# Shaping a nanobody against a hydrogenase maturation factor

A methionine projects from a helix of this hydrogenase maturation factor, offering a flexible, nonpolar side chain for a binder to cover. An isoleucine and a phenylalanine lie beside it, with charged residues farther along the helix.

Target sequence: MCLAVPAKIISVEDGVAEVDLNGTTYKASLMLTPEAKTGDYILLHTGYAIQVIDEKDALETLEIFKQMEML

Starting nanobody: EVQLVESGGGLVQAGGSLRLSCAASGFTVSDYNMGWYRQAPGKQRVVVASILSNGQTIYPDSVKGRFTISRDNAKNTVYLQMNSLKPEDTAVYYCAKLYSGDDGSGNHWGQGTQVTVSS

Predicted complex (target, then binder):
């Protein structure tokens, strides 16, 4: 099962975000979250930002992934 | 206010199963990330399962395929089903309401329930 992983938007251009996930940059389509902007945290799933999430929730979730050595 | 009460621990032979329960009060379990941690003597408390508020479940490789976290929102209760238990699973198991504030404080813990797996 593919996991949805929190990532931070570092830039947005033409409906596509570059997102930071644990120091690595990925591209994410904002088709499902057009309101997302630089500095926001999103859930990255299958190349899409599927949800804008609160920073505290994002950091908490990332910490869980790190404790489980999944990042 | 916030309370977590674990139950279901005990003595079990290797290869056996146990189901732990964590009855929560003072908050709604589905609004938060919840986890099960364990602490063996002389070791640090480590995560063995988490259920995120969105329902996603996450496990470290050491228990993946053997442990299953779930929740029953009507009972405000989180469960840990542990199958194929091994002696190295022996530990005190803690339920946690996960919270990462700016200063890293804020997990709420239960009292713990002992699980002992004999060889």
């Amino acid at each position: 099962m593919c996991l949805a992983v929190p990532a931070k938007i570092i830039s947005v251009e033409d409906g596509v975000a570059e997102v930071d996930l644990n120091g690595t940059t990925y591209k994410a389509s904002l088709m499902l979250t057009p309101e997302a902007k630089t500095g926001d945290y999103i859930l990255l799933h299958t190349g899409y930002a599927i949800q804008v999430i609160d920073e505290k929730d994002a950091l908490e979730t990332l910490e869980i992934f790190k404790q489980m050595e999944m990042l | 206010e916030v309370q977590l009460v674990e139950s279901g621990g005990g003595l079990v032979q290797a290869g056996g199963s146990l189901r732990l329960s964590c009855a929560a009060s003072g908050f709604t379990v589905s609004d938060y990330n919840m986890g099960w941690y364990r602490q063996a003597p002389g070791k640090q408390r480590v995560v063995v399962a988490s259920i995120l508020s969105n329902g996603q479940t996450i496990y470290p490789d050491s228990v993946k395929g053997r442990f299953t976290i779930s929740r029953d929102n009507a009972k405000n209760t989180v469960y840990l089903q542990m199958n194929s238990l091994k002696p190295e699973d022996t530990a005190v198991y803690y339920c946690a309401k996960l919270y990462s504030g700016d200063d890293g404080s804020g997990n709420h813990w239960g009292q713990g329930t002992q699980v002992t797996v004999s060889s």

Nothing here is measured: every structure and every outcome is a computed prediction. Numbering runs sequentially along each chain, not by an antibody scheme.

At the start, binder framework residues Tyr37, Val47 and Pro60 gather around target Gln67 and Met68. The binder's CDR2 loop covers nonpolar surface and reaches a target loop, while CDR1 and CDR3 meet target Glu60. Each candidate makes replacements in the parent, the best design so far.

## 1. Positions 58 and 100

The binder is modified by isoleucine 58 to valine and serine 100 to threonine, and its predicted affinity holds steady. In CDR2, Val58 keeps target Phe65, Met68 and Met70 and adds Leu3. In CDR3, Thr100 hydrogen-bonds to target Glu60. The added contacts bring no clear advantage, so the start remains the parent.

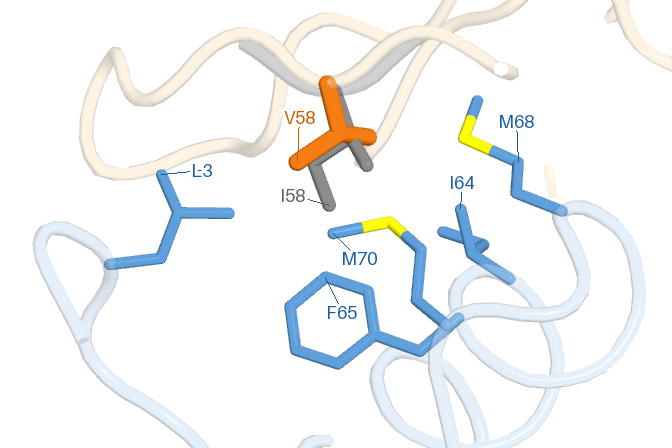
Isoleucine 58 to valine near target Leu3, Phe65, Met68 and Met70, with the old side chain gray, the new one orange and target residues blue. These views use one predicted model apiece and draw its polar contacts as dashes; the text goes by what most predictions agree on, which may be fewer bonds.

## 2. Positions 33 and 52

The candidate with asparagine 33 to tryptophan and leucine 52 to isoleucine underperforms the parent in predicted binding. In the parent, CDR1's Asn33 rests against target Glu60, and CDR2's Leu52 grazes target Thr61 and Ile64. The candidate cannot be placed reliably, so crowding by tryptophan is only a possibility.

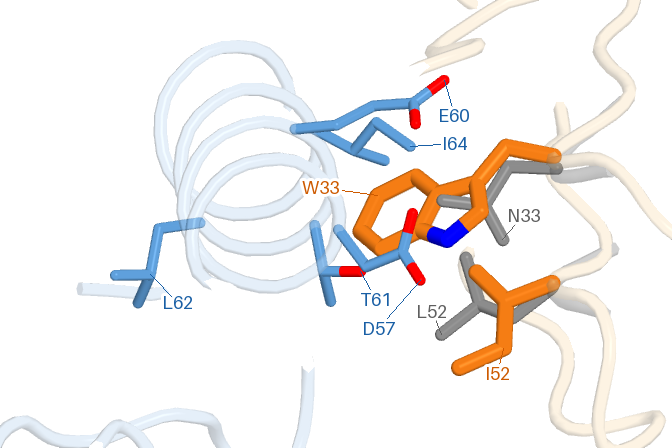
Asparagine 33 to tryptophan and leucine 52 to isoleucine, overlaid on the parent's pose near target Glu60, Thr61 and Ile64.

## 3. Positions 33 and 100

Modelling asparagine 33 to lysine with serine 100 to tyrosine suggests poorer binding. Both original residues sit by target Glu60, where a positive lysine might seem welcome. Yet no dependable arrangement emerges, and either replacement could be responsible.

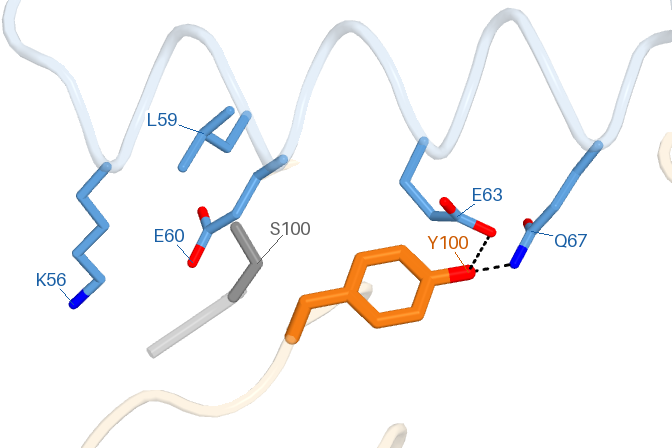
Serine 100 to tyrosine near target Lys56, Leu59, Glu60 and Glu63.

## 4. Positions 50 and 56

Judged against the parent, the candidate with serine 50 to leucine and glutamine 56 to leucine has a looser predicted hold. In the parent's CDR2, Ser50 skims target Ile64 and Met68, while Gln56 lies against target Leu3 and hydrogen-bonds to the backbone of target Ala4. The new geometry is uncertain, but a leucine side chain cannot make that bond.

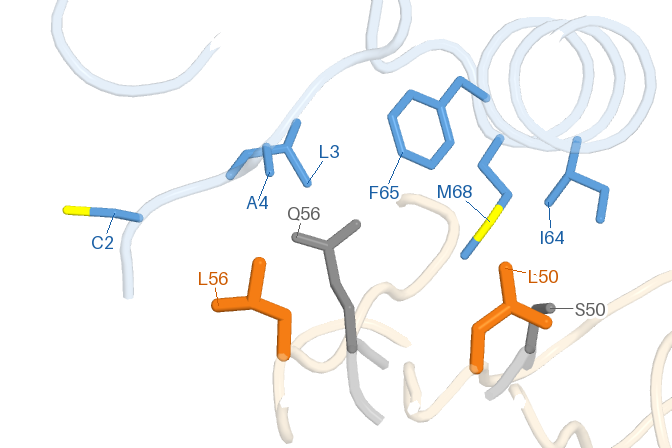
Serine 50 to leucine and glutamine 56 to leucine near target Leu3, Ala4, Ile64 and Met68.

## 5. Positions 50 and 56

As for serine 50 to leucine with glutamine 56 to tryptophan, the binder is predicted to bind more loosely. Its placement is unresolved. Both replacements add bulk, and tryptophan may be unable to reproduce glutamine's bond to target Ala4.

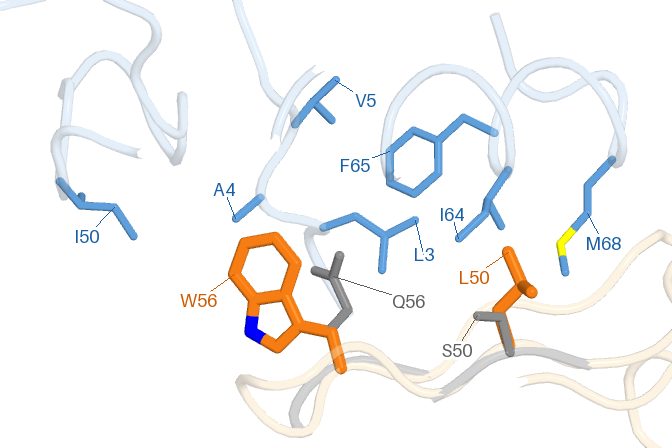
Serine 50 to leucine and glutamine 56 to tryptophan, overlaid on the parent's pose near target Leu3, Ala4, Ile64 and Met68.

## 6. Position 59

With tyrosine 59 to phenylalanine in place, the binder's hold is expected to stay about the same. Either ring at this CDR2 position only brushes target Met68 and Met70, so the lost hydroxyl appears to contribute little. The parent is unchanged.

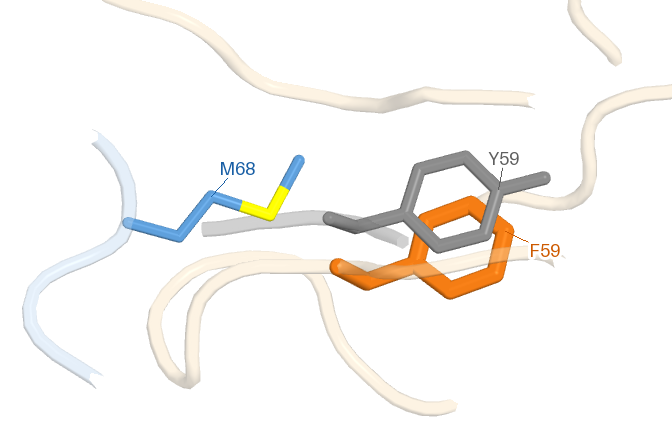
Tyrosine 59 to phenylalanine near target Met68.

## 7. Positions 50 and 57

The binder receives serine 50 to methionine and threonine 57 to glutamate, and its predicted affinity falls. CDR2's Thr57 originally just reaches target Leu3. No trustworthy complex results, but methionine may overfill serine's space, or glutamate may bring charge too near nonpolar surface.

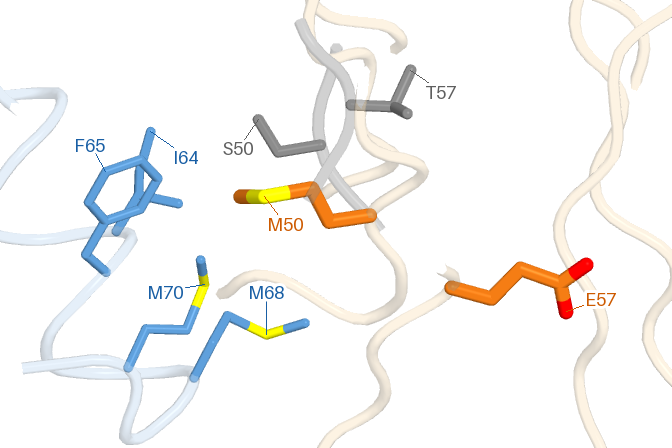
Serine 50 to methionine and threonine 57 to glutamate near target Ile64, Phe65, Met68 and Met70.

## 8. Positions 33 and 56

The candidate with asparagine 33 to aspartate and glutamine 56 to methionine trails the parent in computed binding. Its contacts cannot be assigned. Aspartate could repel target Glu60, while methionine lacks the amide that bonds to target Ala4.

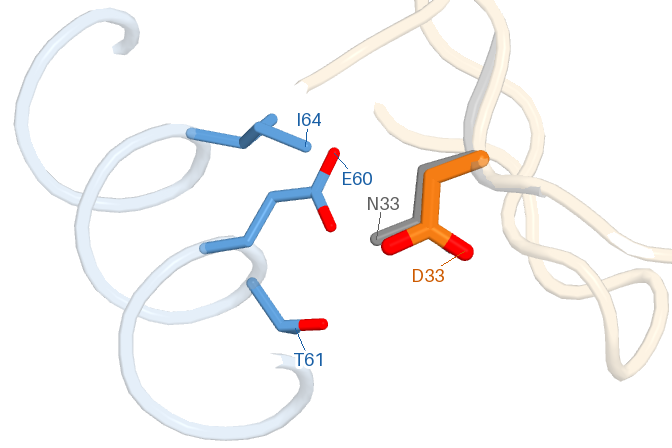
Asparagine 33 to aspartate, overlaid on the parent's pose near target Glu60, Thr61 and Ile64.

## 9. Positions 58 and 98

Evaluating isoleucine 58 to leucine with leucine 98 to aspartate suggests poorer predicted binding. In the parent, Ile58 covers target Phe65, Met68 and Met70, and CDR3's Leu98 leans on target Ile64. The candidate finds no convincing position. Placing a charge against isoleucine seems the harsher change, though this pair cannot separate the effects.

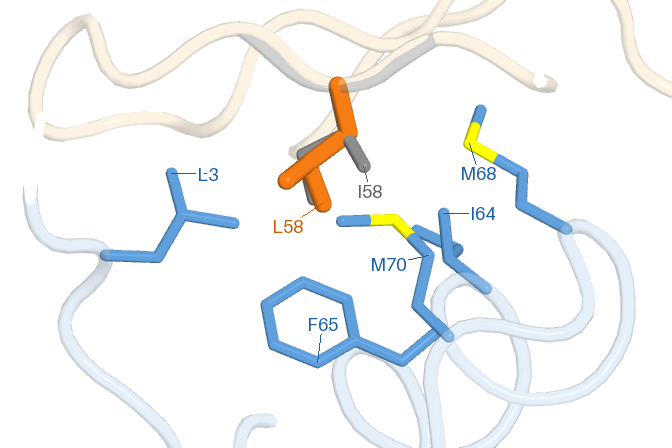
Isoleucine 58 to leucine, overlaid on the parent's pose near target Phe65, Met68 and Met70.

## 10. Position 59

Compared with the parent, the tyrosine 59 to methionine candidate's predicted hold is neither firmer nor looser. Like tyrosine, Met59 only skirts target Met68 and Met70. Binder Ile58 gains contact with target Leu3 and Ile64 without evident benefit, and the start stays the parent.

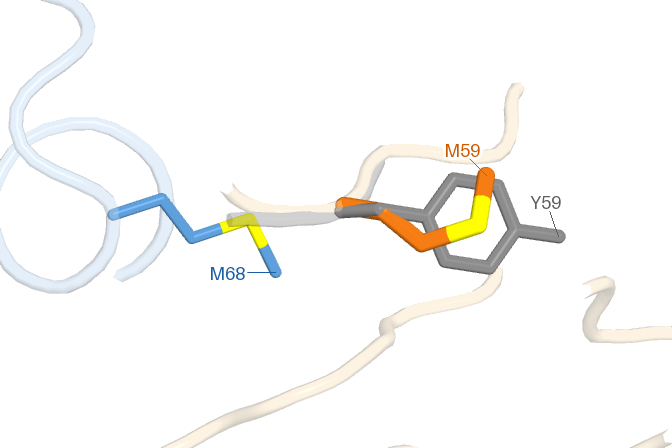
Tyrosine 59 to methionine near target Met68.

## 11. Positions 33 and 56

For asparagine 33 to serine with glutamine 56 to valine, the prediction is looser binding. The model settles on no clear arrangement. Both side chains shrink, so serine may fall short of target Glu60, and valine cannot supply glutamine's bond to target Ala4.

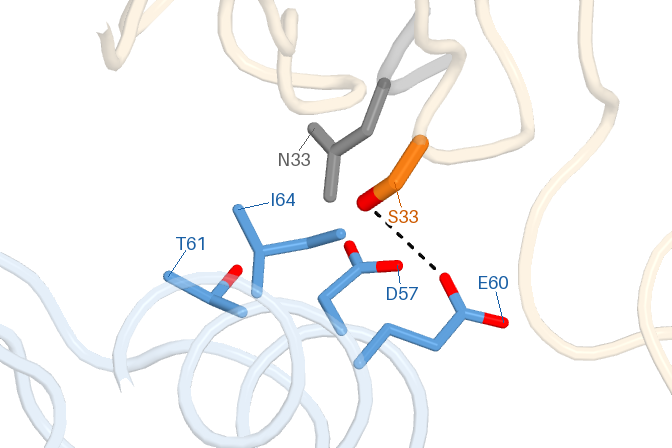
Asparagine 33 to serine near target Asp57, Glu60, Thr61 and Ile64.

## 12. Positions 50 and 102

Given serine 50 to asparagine and aspartate 102 to isoleucine, the binder's hold is expected to loosen. The replacements enlarge a residue beside target Ile64 and Met68 and remove a CDR3 negative charge just within reach of target Lys56. Without a reliable structure, the cause stays open.

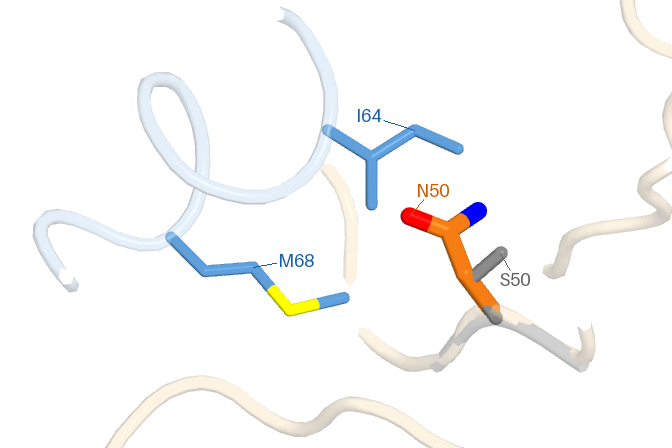
Serine 50 to asparagine, overlaid on the parent's pose near target Ile64 and Met68.

## 13. Positions 100 and 105

The binder is modified by serine 100 to tyrosine and serine 105 to alanine, and its predicted affinity rises. Where Ser100 hardly meets target Glu60, Tyr100 spreads across target Leu59, Glu60 and Glu63, and its backbone hydrogen-bonds to that Glu60. CDR3 position 105 makes no lasting contact before or after.

The broad ring is the likelier contributor, although it is not tested alone. Its presence here also casts suspicion on the lysine in candidate 3. Both replacements enter the new parent.

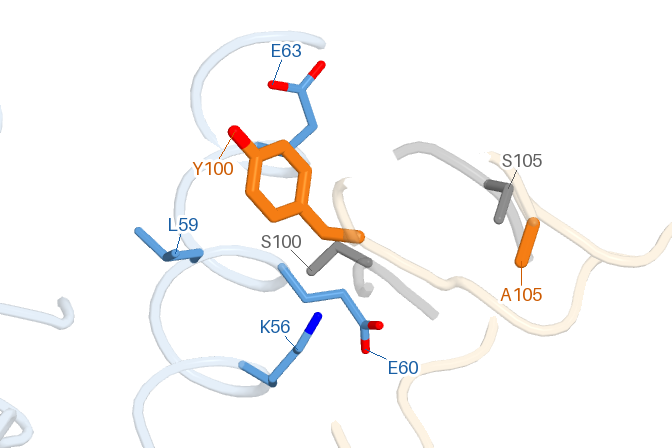
Serine 100 to tyrosine and serine 105 to alanine, with target Lys56, Leu59, Glu60 and Glu63.

## 14. Position 98

The leucine 98 to tyrosine candidate outperforms the parent in predicted binding. Tyr98 keeps leucine's contact with target Ile64 and extends to target Glu60. Binder Tyr100 loses its backbone hydrogen bond, but the wider coverage apparently outweighs that. This candidate becomes the parent.

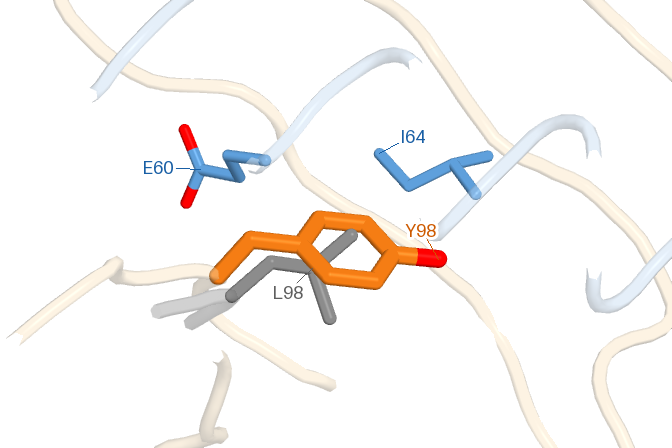
Leucine 98 to tyrosine near target Glu60 and Ile64.

## 15. Position 98

Modelling tyrosine 98 to aspartate suggests far poorer binding. The ring spanning target Glu60 and Ile64 is gone, and no credible complex is found. A short acid probably both uncovers the isoleucine and repels the glutamate, which also fits candidate 9. The parent keeps Tyr98.

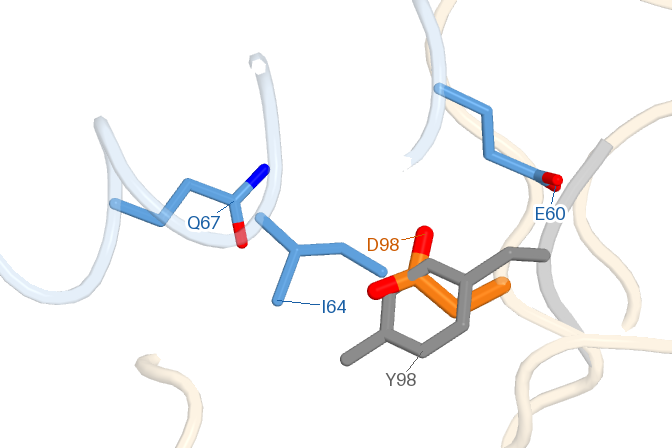
Tyrosine 98 to aspartate, overlaid on the parent's pose near target Glu60, Ile64 and Gln67.

## 16. Positions 52 and 100

Set against the parent, the candidate with leucine 52 to histidine and tyrosine 100 to valine has a looser predicted hold. His52 retains target Thr61 and adds a hydrogen bond to target Asp57. Val100 touches target Lys56, Leu59 and Glu60, as the parent's tyrosine does.

Elsewhere, binder Asn54 bonds to target Gln51, and binder Asn33 bonds to target Asp57 but leaves target Ile64. The contacts do not clearly explain the decline, though new polar bonds may fail to repay reduced packing.

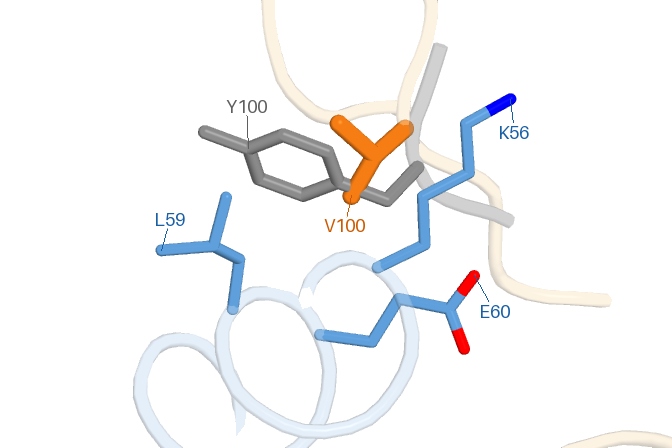
Tyrosine 100 to valine near target Lys56, Leu59 and Glu60.

## 17. Positions 33 and 58

As for asparagine 33 to glutamine with isoleucine 58 to methionine, the binder is predicted to bind far more loosely. In this parent, Asn33 hydrogen-bonds to target Glu60 and Thr61, and Ile58 covers the target's Phe65 patch. The new contacts are undetermined. Glutamine's extra carbon could misalign the bonds, but methionine may share the blame.

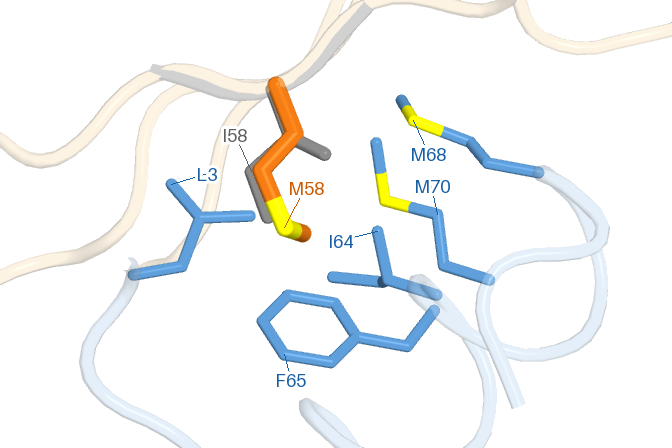
Isoleucine 58 to methionine, overlaid on the parent's pose near target Phe65, Met68 and Met70.

## 18. Position 58

With isoleucine 58 to leucine alone, the binder's hold is expected to tighten. Leu58 preserves contact with target Phe65, Met68 and Met70 and reaches target Leu3, while binder Tyr100 regains its backbone bond to target Glu60.

Valine also reaches target Leu3 in candidate 1 without a gain, so leucine's overall shape probably matters more than that contact. Leu58 is carried forward, and its result further implicates aspartate in candidate 9.

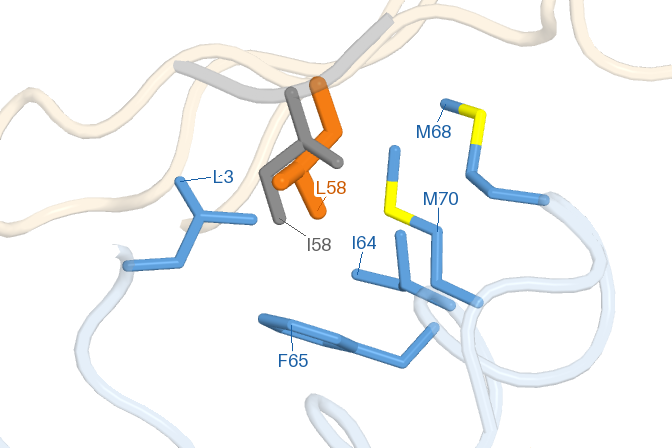
Isoleucine 58 to leucine near target Leu3, Phe65, Met68 and Met70.

## 19. Positions 101 and 103

The binder receives glycine 101 to aspartate and aspartate 103 to tyrosine, and its predicted affinity rises. Neither original CDR3 residue has a steady target contact. Asp101 now grazes target Lys56, while Tyr103 still has no partner. Charge attraction or altered loop shape could contribute, but these sparse contacts do not explain the gain. Both replacements are kept.

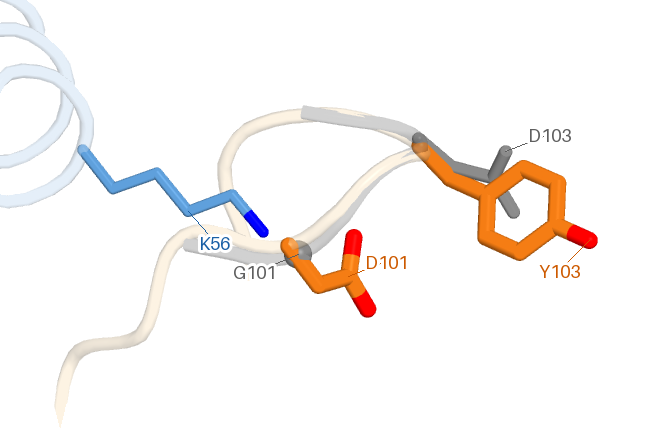
Glycine 101 to aspartate and aspartate 103 to tyrosine, with target Lys56.

## The resulting design

Candidate 19 is the best overall, with predicted binding far better than the start's. It carries Leu58, Tyr98, Tyr100, Asp101, Tyr103 and Ala105.

Final sequence: EVQLVESGGGLVQAGGSLRLSCAASGFTVSDYNMGWYRQAPGKQRVVVASILSNGQTLYPDSVKGRFTISRDNAKNTVYLQMNSLKPEDTAVYYCAKYYYDDYGAGNHWGQGTQVTVSS

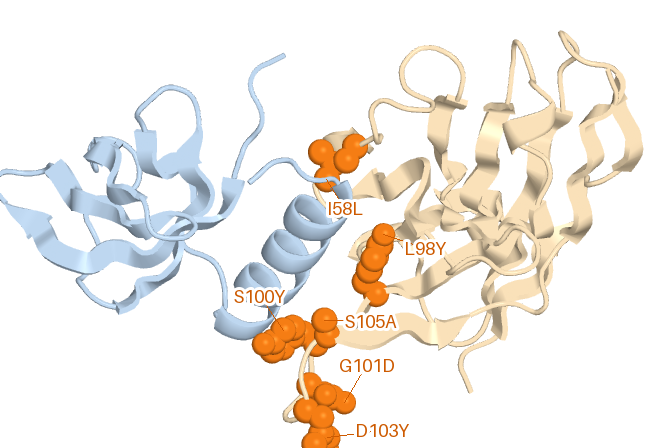
The whole final complex, with the target pale blue, the binder pale orange and side chains that differ from the start as orange spheres.

## What this target wants

The predictions favor leucine at binder position 58, against target Leu3, Phe65, Met68 and Met70. Along the helix, they favor tyrosines at binder positions 98 and 100, together covering target Lys56, Leu59, Glu60 and Ile64. Acidic residues appear to suit the area around target Lys56, which forms a salt bridge with binder Asp102 in the final model. In that model, the binder's small Ala105 also rests against target Glu63.

The favored design retains binder Asn33, bonded to target Glu60 and Thr61, and binder Gln56, bonded to the backbone of target Ala4. Its framework contributes too: Tyr37 hydrogen-bonds to target Gln67, and nonpolar Val47 and Pro60 flank target Met68. Binder position 59 tolerates phenylalanine or methionine.

The predictions argue most clearly against aspartate at binder position 98. They also discourage replacing binder Asn33 or Gln56 and enlarging Ser50, although those cautions rest entirely on paired replacements.